Reading a nanobody interface on RelE/StbE

The surface this nanobody covers lies mostly near the N-terminus of its target, the bacterial mRNA interferase RelE/StbE. It takes in an exposed strand, the helices that follow, and a short piece of a later strand. Every structure and binding outcome here is a prediction from modeled complexes, with nothing measured in the laboratory.

Target sequence: MKKIAYSRDALKTLARMPANTAKLIRSKIEQYAADPASLANNVKALKGMTGVSRLRVGDWRVVFSETGEVISIIKVAPRGNAYD

Starting nanobody: QVQLQESGGGLVQAGGSLRLSCAASGSISRIIFMDWDRQAPGKQRELVATIDRRGRTFYADSVKGRFTISRDNAKNTVYLQMNSLKPEDTAVYYCNALVRVTSEWSLTYWGQGTQVTVSS

Backbone model:
Amino acid sequence: MKKIAYSRDALKTLARMPANTAKLIRSKIEQYAADPASLANNVKALKGMTGVSRLRVGDWRVVFSETGEVISIIKVAPRGNAYD
Amino acid sequence: QVQLQESGGGLVQAGGSLRLSCAASGSISRIIFMDWDRQAPGKQRELVATIDRRGRTFYADSVKGRFTISRDNAKNTVYLQMNSLKPEDTAVYYCNALVRVTSEWSLTYWGQGTQVTVSS
Repeated sequence: MKKIAYSRDALKTLARMPANTAKLIRSKIEQYAADPASLANNVKALKGMTGVSRLRVGDWRVVFSETGEVISIIKVAPRGNAYD
Repeated sequence: QVQLQESGGGLVQAGGSLRLSCAASGSISRIIFMDWDRQAPGKQRELVATIDRRGRTFYADSVKGRFTISRDNAKNTVYLQMNSLKPEDTAVYYCNALVRVTSEWSLTYWGQGTQVTVSS
């Protein structure tokens, strides 16, 4: 399982949302880290940002980059942002 | 580096109780939250319980009312009290901690897991 890093911005966003929504988002991030194929339909590479993808979780988008050992959670944004 | 060590797993009959412990050691900086996750054979890892730095707790619906997470800040240890255990609770239980490593980034650390087996 890859290590997961969270940016300060992502953590601030998670702290502001309802607790059950934040837990769902964290749970999906952990699922992706353990088994990326299980969420392949929810992941899309972001145009113009090499090595950066977004994971769809309900009305939220998790912007992340991925190296061989670490998944870096850059931003959590609602749908309708540039990260759709 | 932060190391996490789980303990307290084992075999228990349905309806019984177990208490898991997770001790953090090493270069401990600010811990943002600590979680218990579990993974049963052939299933996805799921978040079971979490506790943040203010002591606020959250639980998966499948364990709410039966499991209690708590912590001892002086010992850098988190506990999971598991009551009214069911065969469906059988899994490897993993502790994880989110620890601030720079002003901009926090990193998860995972323990190696402890087996909980609930027989009917």

Residues are numbered sequentially along each chain, without an antibody numbering scheme. All mutations are in the nanobody, and each mutant is compared with its parent, the best design up to that point.

1. Is N96T, in CDR3, a gain or a loss for binding, in your view? Result: Seemingly neither; the prediction is a wash. N96 only grazes target E30, and threonine makes no steady target contact. Binder W110 picks up a contact with target I4, to no clear benefit. The parent stays.

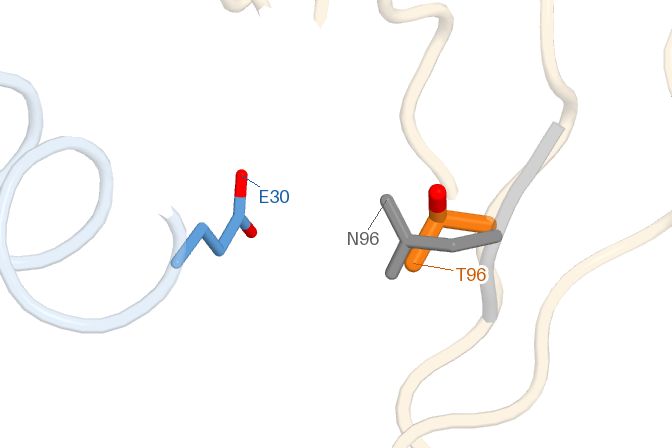
N96T beside target E30, with the old side chain in gray, the new one in orange and target residues in blue. Here and below, any dashes link polar atoms that lie close in one sampled model; some don't hold up in repeat predictions, and the text doesn't count them.

2. Consider L98W, also in CDR3. Does it raise, lower or preserve binding? Result: It lowers predicted binding sharply. L98 rests against target Y6 and L11, a hydrophobic patch well suited to leucine. With tryptophan, no reliable bound arrangement emerges, perhaps because the large ring cannot fit. We keep leucine.

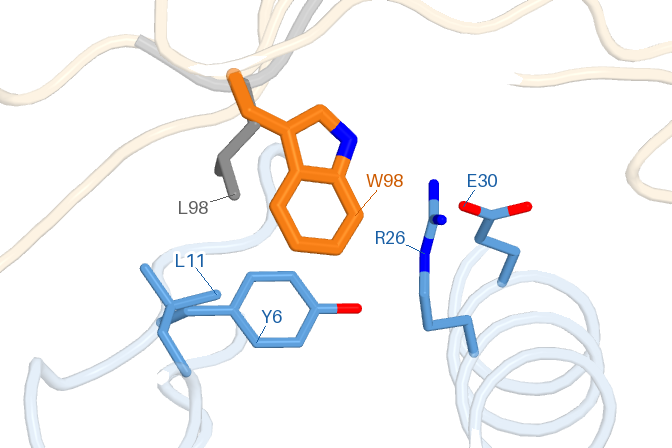
L98W with target Y6, L11, R26 and E30.

3. What happens to binding if we go with T108L, near the end of CDR3? Result: It is predicted to improve. T108 lies against target I4, with one hydrogen bond between the backbones and another from its hydroxyl to the I4 backbone. Leucine gives up the hydroxyl bond, keeps the backbone pairing, and touches both I4 and target E30. Binder R45 loses contact with target M1, and binder L107 with target K3. Extra nonpolar packing plausibly outweighs these losses, and this mutant becomes the parent.

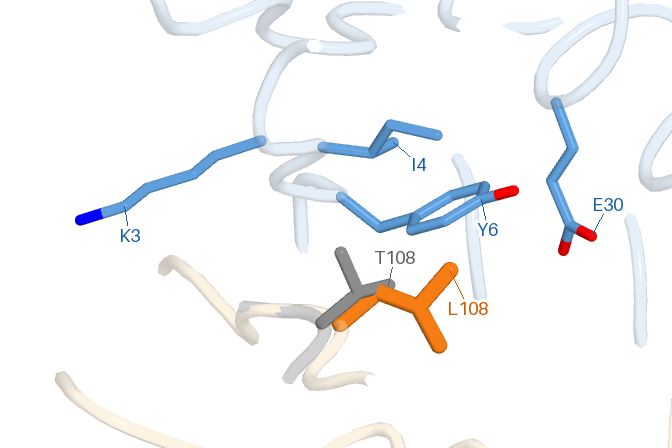
T108L with target K3, I4, Y6 and E30.

4. Would you call S106D, in CDR3, a gain or a loss? Result: Seemingly a large loss, as modeled. The backbone of S106 hydrogen-bonds to that of target Y6, but the aspartate mutant finds no dependable docking position. A larger, charged group may be hard to accommodate where the chains run so close. Serine stays.

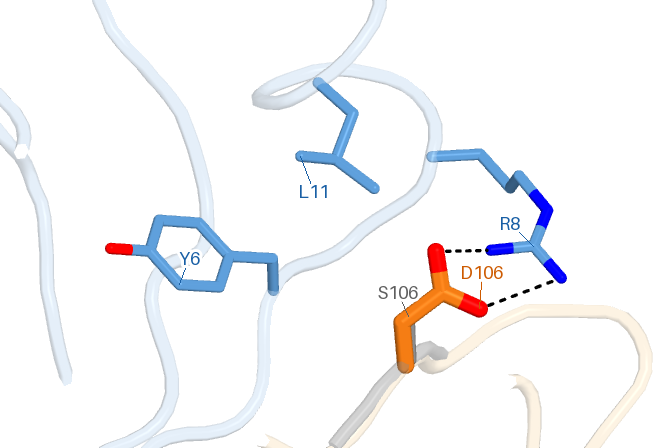
S106D with target Y6, R8 and L11.

5. Take its neighbor and make W105I. Does binding rise, fall or hold? Result: It falls steeply in the prediction. W105 spreads over target A5, Y6, S7, S72 and I73, bridging two strands. Isoleucine merely brushes A5 and Y6, so hydrophobicity apparently needs the breadth of the ring to be useful here. The mutation is dropped.

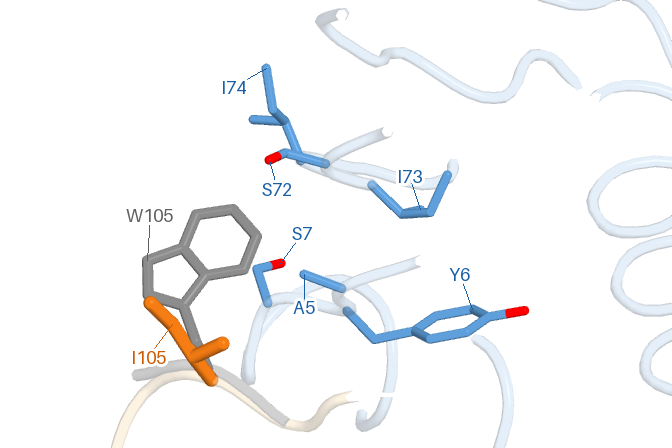
W105I with target A5, Y6, S7, S72, I73 and I74.

6. What happens with L98R? Result: Predicted binding gets much weaker. Leucine's packing against target Y6 and L11 gives way to a complex that cannot be modeled with confidence. Arginine brings charge to a nonpolar patch, and like tryptophan it is bigger than leucine, so the site may demand a compact hydrophobic residue. The parent is unchanged.

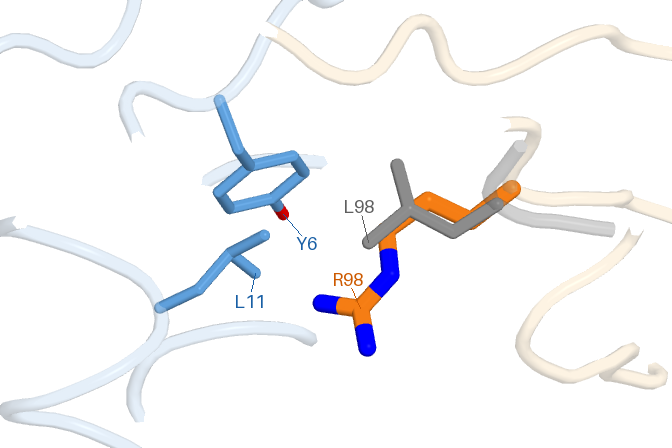
L98R with target Y6 and L11.

7. Is the CDR3 pair S106G+L107W a gain or a loss? Result: Seemingly a loss in computed binding. Glycine preserves the backbone bond to target Y6, and tryptophan extends leucine's contact with target A5 to K3 and V70. Elsewhere, binder I32 meets target L11 and binder R56 bonds to the backbone of target A15, while binder F58 leaves target A19. The added contacts do not explain the decline. Glycine's flexibility or tryptophan's bulk could be responsible, but we cannot separate them, and neither is kept.

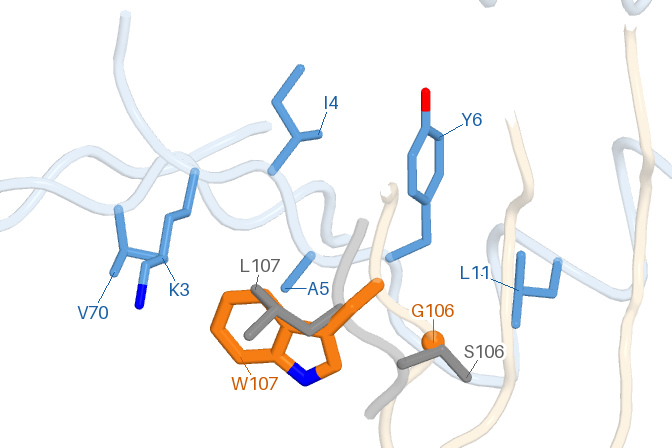
S106G+L107W with target K3, I4, A5, Y6, L11 and V70.

8. Consider S106L. Does it raise, lower or preserve binding? Result: It lowers modeled binding greatly. Where serine pairs its backbone with target Y6, leucine leaves no convincing bound structure. Charged aspartate and nonpolar leucine both have this effect, whereas the glycine mutant keeps the bond, which suggests limited room. We retain serine.

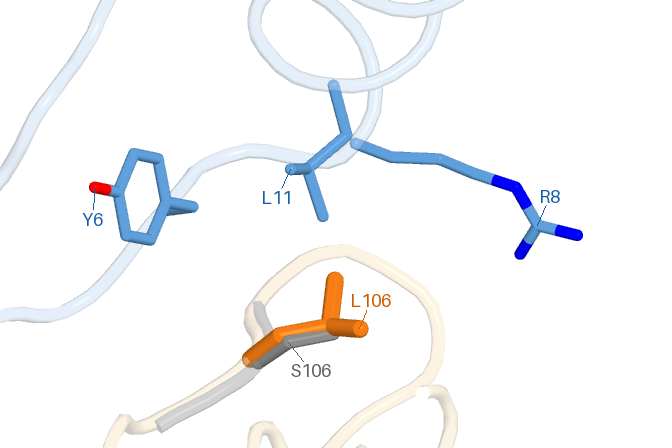
S106L with target Y6, R8 and L11.

9. What happens if we go with L107S? Result: Binding is predicted to weaken. L107 sits against target A5, while the small, polar serine hardly reaches I4 or A5. The likely cost is lost nonpolar cover over the strand, although the earlier tryptophan mutant gives no sign that more bulk helps. Leucine remains.

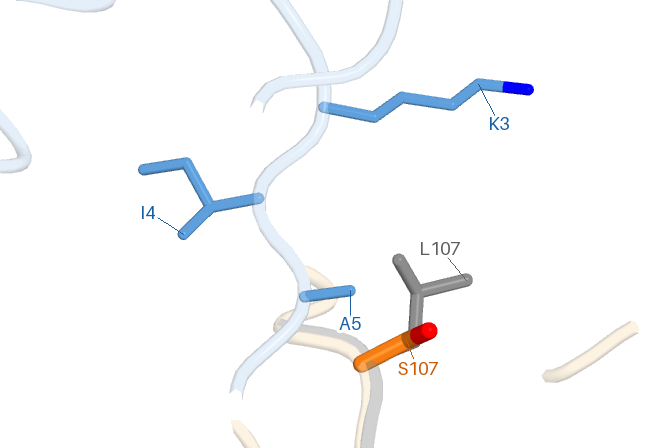
L107S with target K3, I4 and A5.

10. Do you expect a gain or a loss from E104W, in CDR3? Result: Seemingly neither; computed binding is about the same. Both residues make a backbone hydrogen bond with target R8, and tryptophan also lies against target S7, R8 and D9. That polar surface may offer little reward for an aromatic ring. The parent stands.

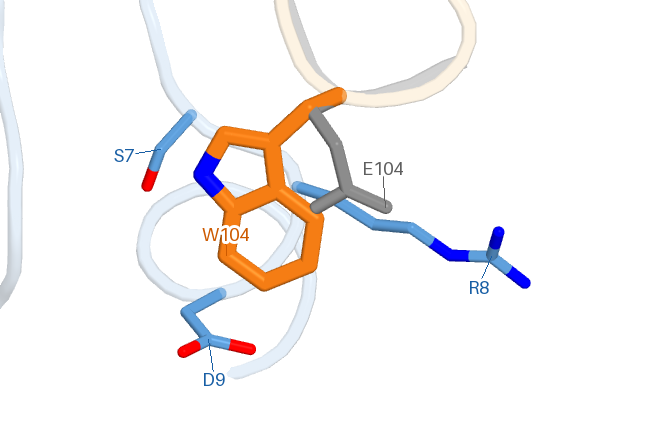
E104W with target S7, R8 and D9.

11. Turn to CDR1 and consider F33L. Does binding go up, go down or hold? Result: It holds, by prediction. Phenylalanine and leucine both rest against target R26. Arginine's long hydrocarbon stem can partner either, so an aromatic ring seems unnecessary for this contact. The mutation is not carried forward.

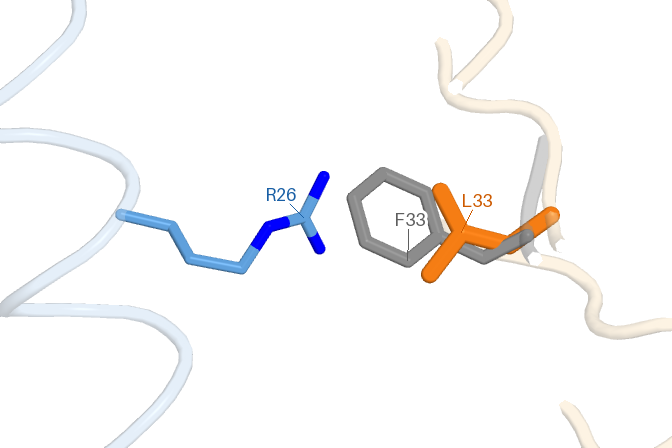
F33L with target R26.

12. What happens with S103D, in CDR3? Result: Nothing much; predicted binding is roughly unchanged. Serine only skims target R8, and so does aspartate. Opposite charges could attract, but no salt bridge forms in the model. We stay with the parent.

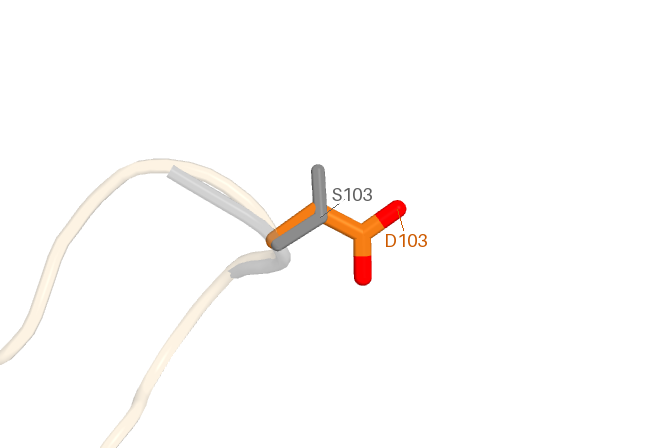
S103D, with no target residue close enough to be drawn.

13. Is F33W a gain or a loss, in your view? Result: Seemingly a gain in predicted binding. Tryptophan keeps phenylalanine's contact with target R26 and reaches target Y6 and L11, the patch that binder L98 also uses. Since leucine at position 33 touches only R26 and changes little, the extra reach is the likely advantage. This mutant is the new parent.

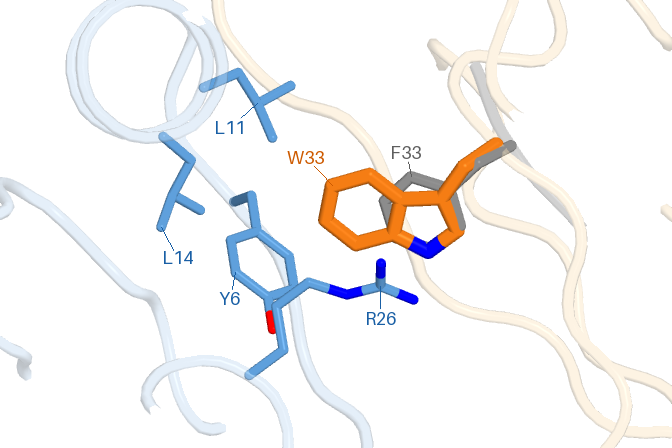
F33W with target Y6, L11, L14 and R26.

14. Consider F58A+S103R, in CDR2 and CDR3 respectively. Does the pair raise, lower or preserve binding? Result: It raises predicted binding. In the parent, F58 contacts target A19, N20 and K23; alanine keeps A19 and K23. Arginine at 103 turns a faint contact with target R8 into a close approach of two positive charges, normally unfavorable. The contacts do not account for the gain, and neither mutation can be credited alone. Both enter the parent.

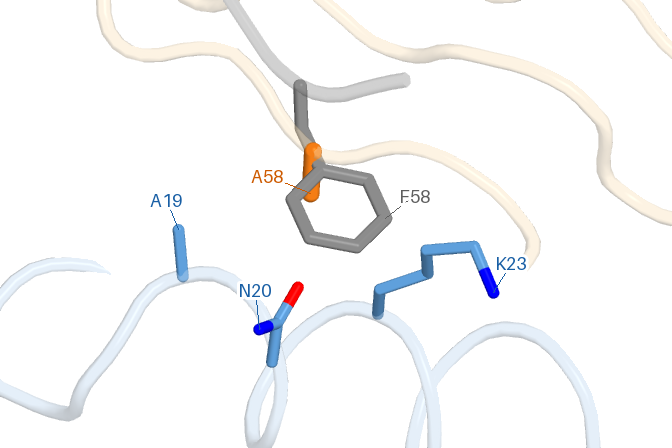
F58A with target A19, N20 and K23.

15. What happens if we now make W105S? Result: Modeled binding gets weaker. Tryptophan's broad contact with target A5, Y6, S7, S72 and I73 shrinks to a glancing touch on A5 and Y6. The drop is less severe than with isoleucine, though the parents differ. Both results suggest that the ring's coverage matters, and W105 stays.

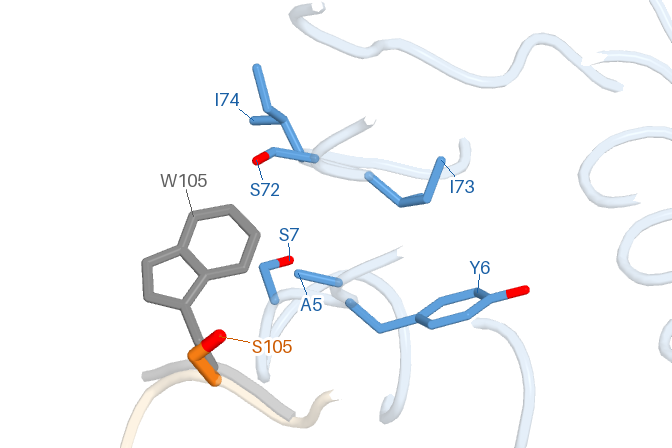
W105S with target A5, Y6, S7, S72, I73 and I74.

16. Would you judge T57I, in CDR2, a gain or a loss? Result: Seemingly a wash in the prediction. Threonine and isoleucine each just graze target A19, so swapping polar for nonpolar probably matters little this far out. The parent is retained.

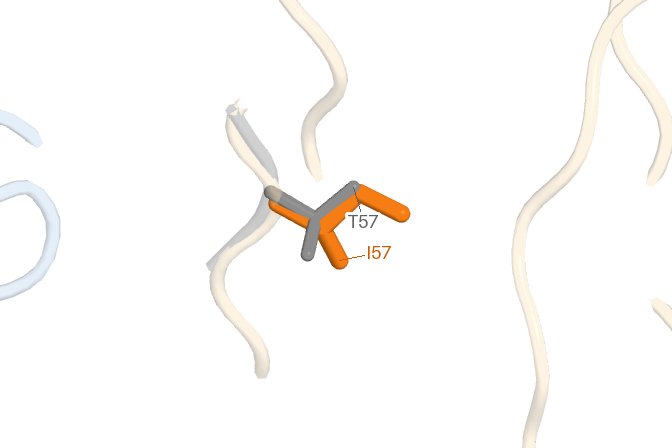
T57I, with no target residue near enough to be drawn.

17. Consider R56I+Y59L, both in CDR2. Does binding rise, fall or hold? Result: It is predicted to fall. R56 hydrogen-bonds to the backbone of target A15 and M17, where a helix turns into a loop. Isoleucine's side chain cannot donate such bonds and only brushes target A19. Y59 lightly touches target N20 and K23, and leucine just K23. The lost hydrogen bonds are a plausible cause, but the mutations are not tested separately. Neither is kept.

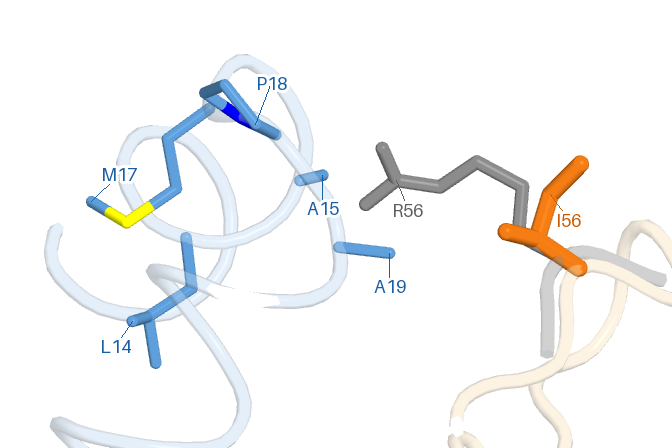
R56I with target L14, A15, M17, P18 and A19.

The best design overall is mutant 14, carrying F33W+F58A+S103R+T108L. It is predicted to bind far better than the starting nanobody, and its interface is modeled with confidence.

Final nanobody: QVQLQESGGGLVQAGGSLRLSCAASGSISRIIWMDWDRQAPGKQRELVATIDRRGRTAYADSVKGRFTISRDNAKNTVYLQMNSLKPEDTAVYYCNALVRVTREWSLLYWGQGTQVTVSS

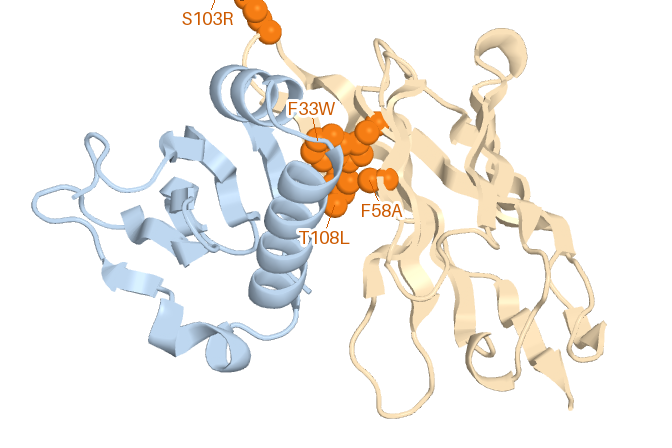
The whole final complex, with the target in pale blue, the binder in pale orange and side chains that differ from the start as orange spheres.

What, then, does this target want? The predictions favor a CDR3 laid along its first strand, with the backbones of binder residues 104, 106 and 108 bonded to target R8, Y6 and I4. On that stretch they favor a broad tryptophan at 105, a small serine at 106, and leucines at 107 and 108, against target A5 and I4. The target's Y6 and L11 patch is best served by a compact leucine at binder 98 and a tryptophan at 33, which in the final model also reaches target L14 and R26.

Around this core, binder D35 forms a salt bridge with target R26 and binder T50 hydrogen-bonds to it, though neither is tested. Binder R56 seems worth keeping for its bonds to the target backbone, and A58 and R103 are supported only as a pair. The single swaps at binder 57, 96, 103 and 104 make little difference. The predictions argue against shrinking 105 or 107, enlarging 106, putting bulk or charge at 98, and assuming that more contacts must mean a better design.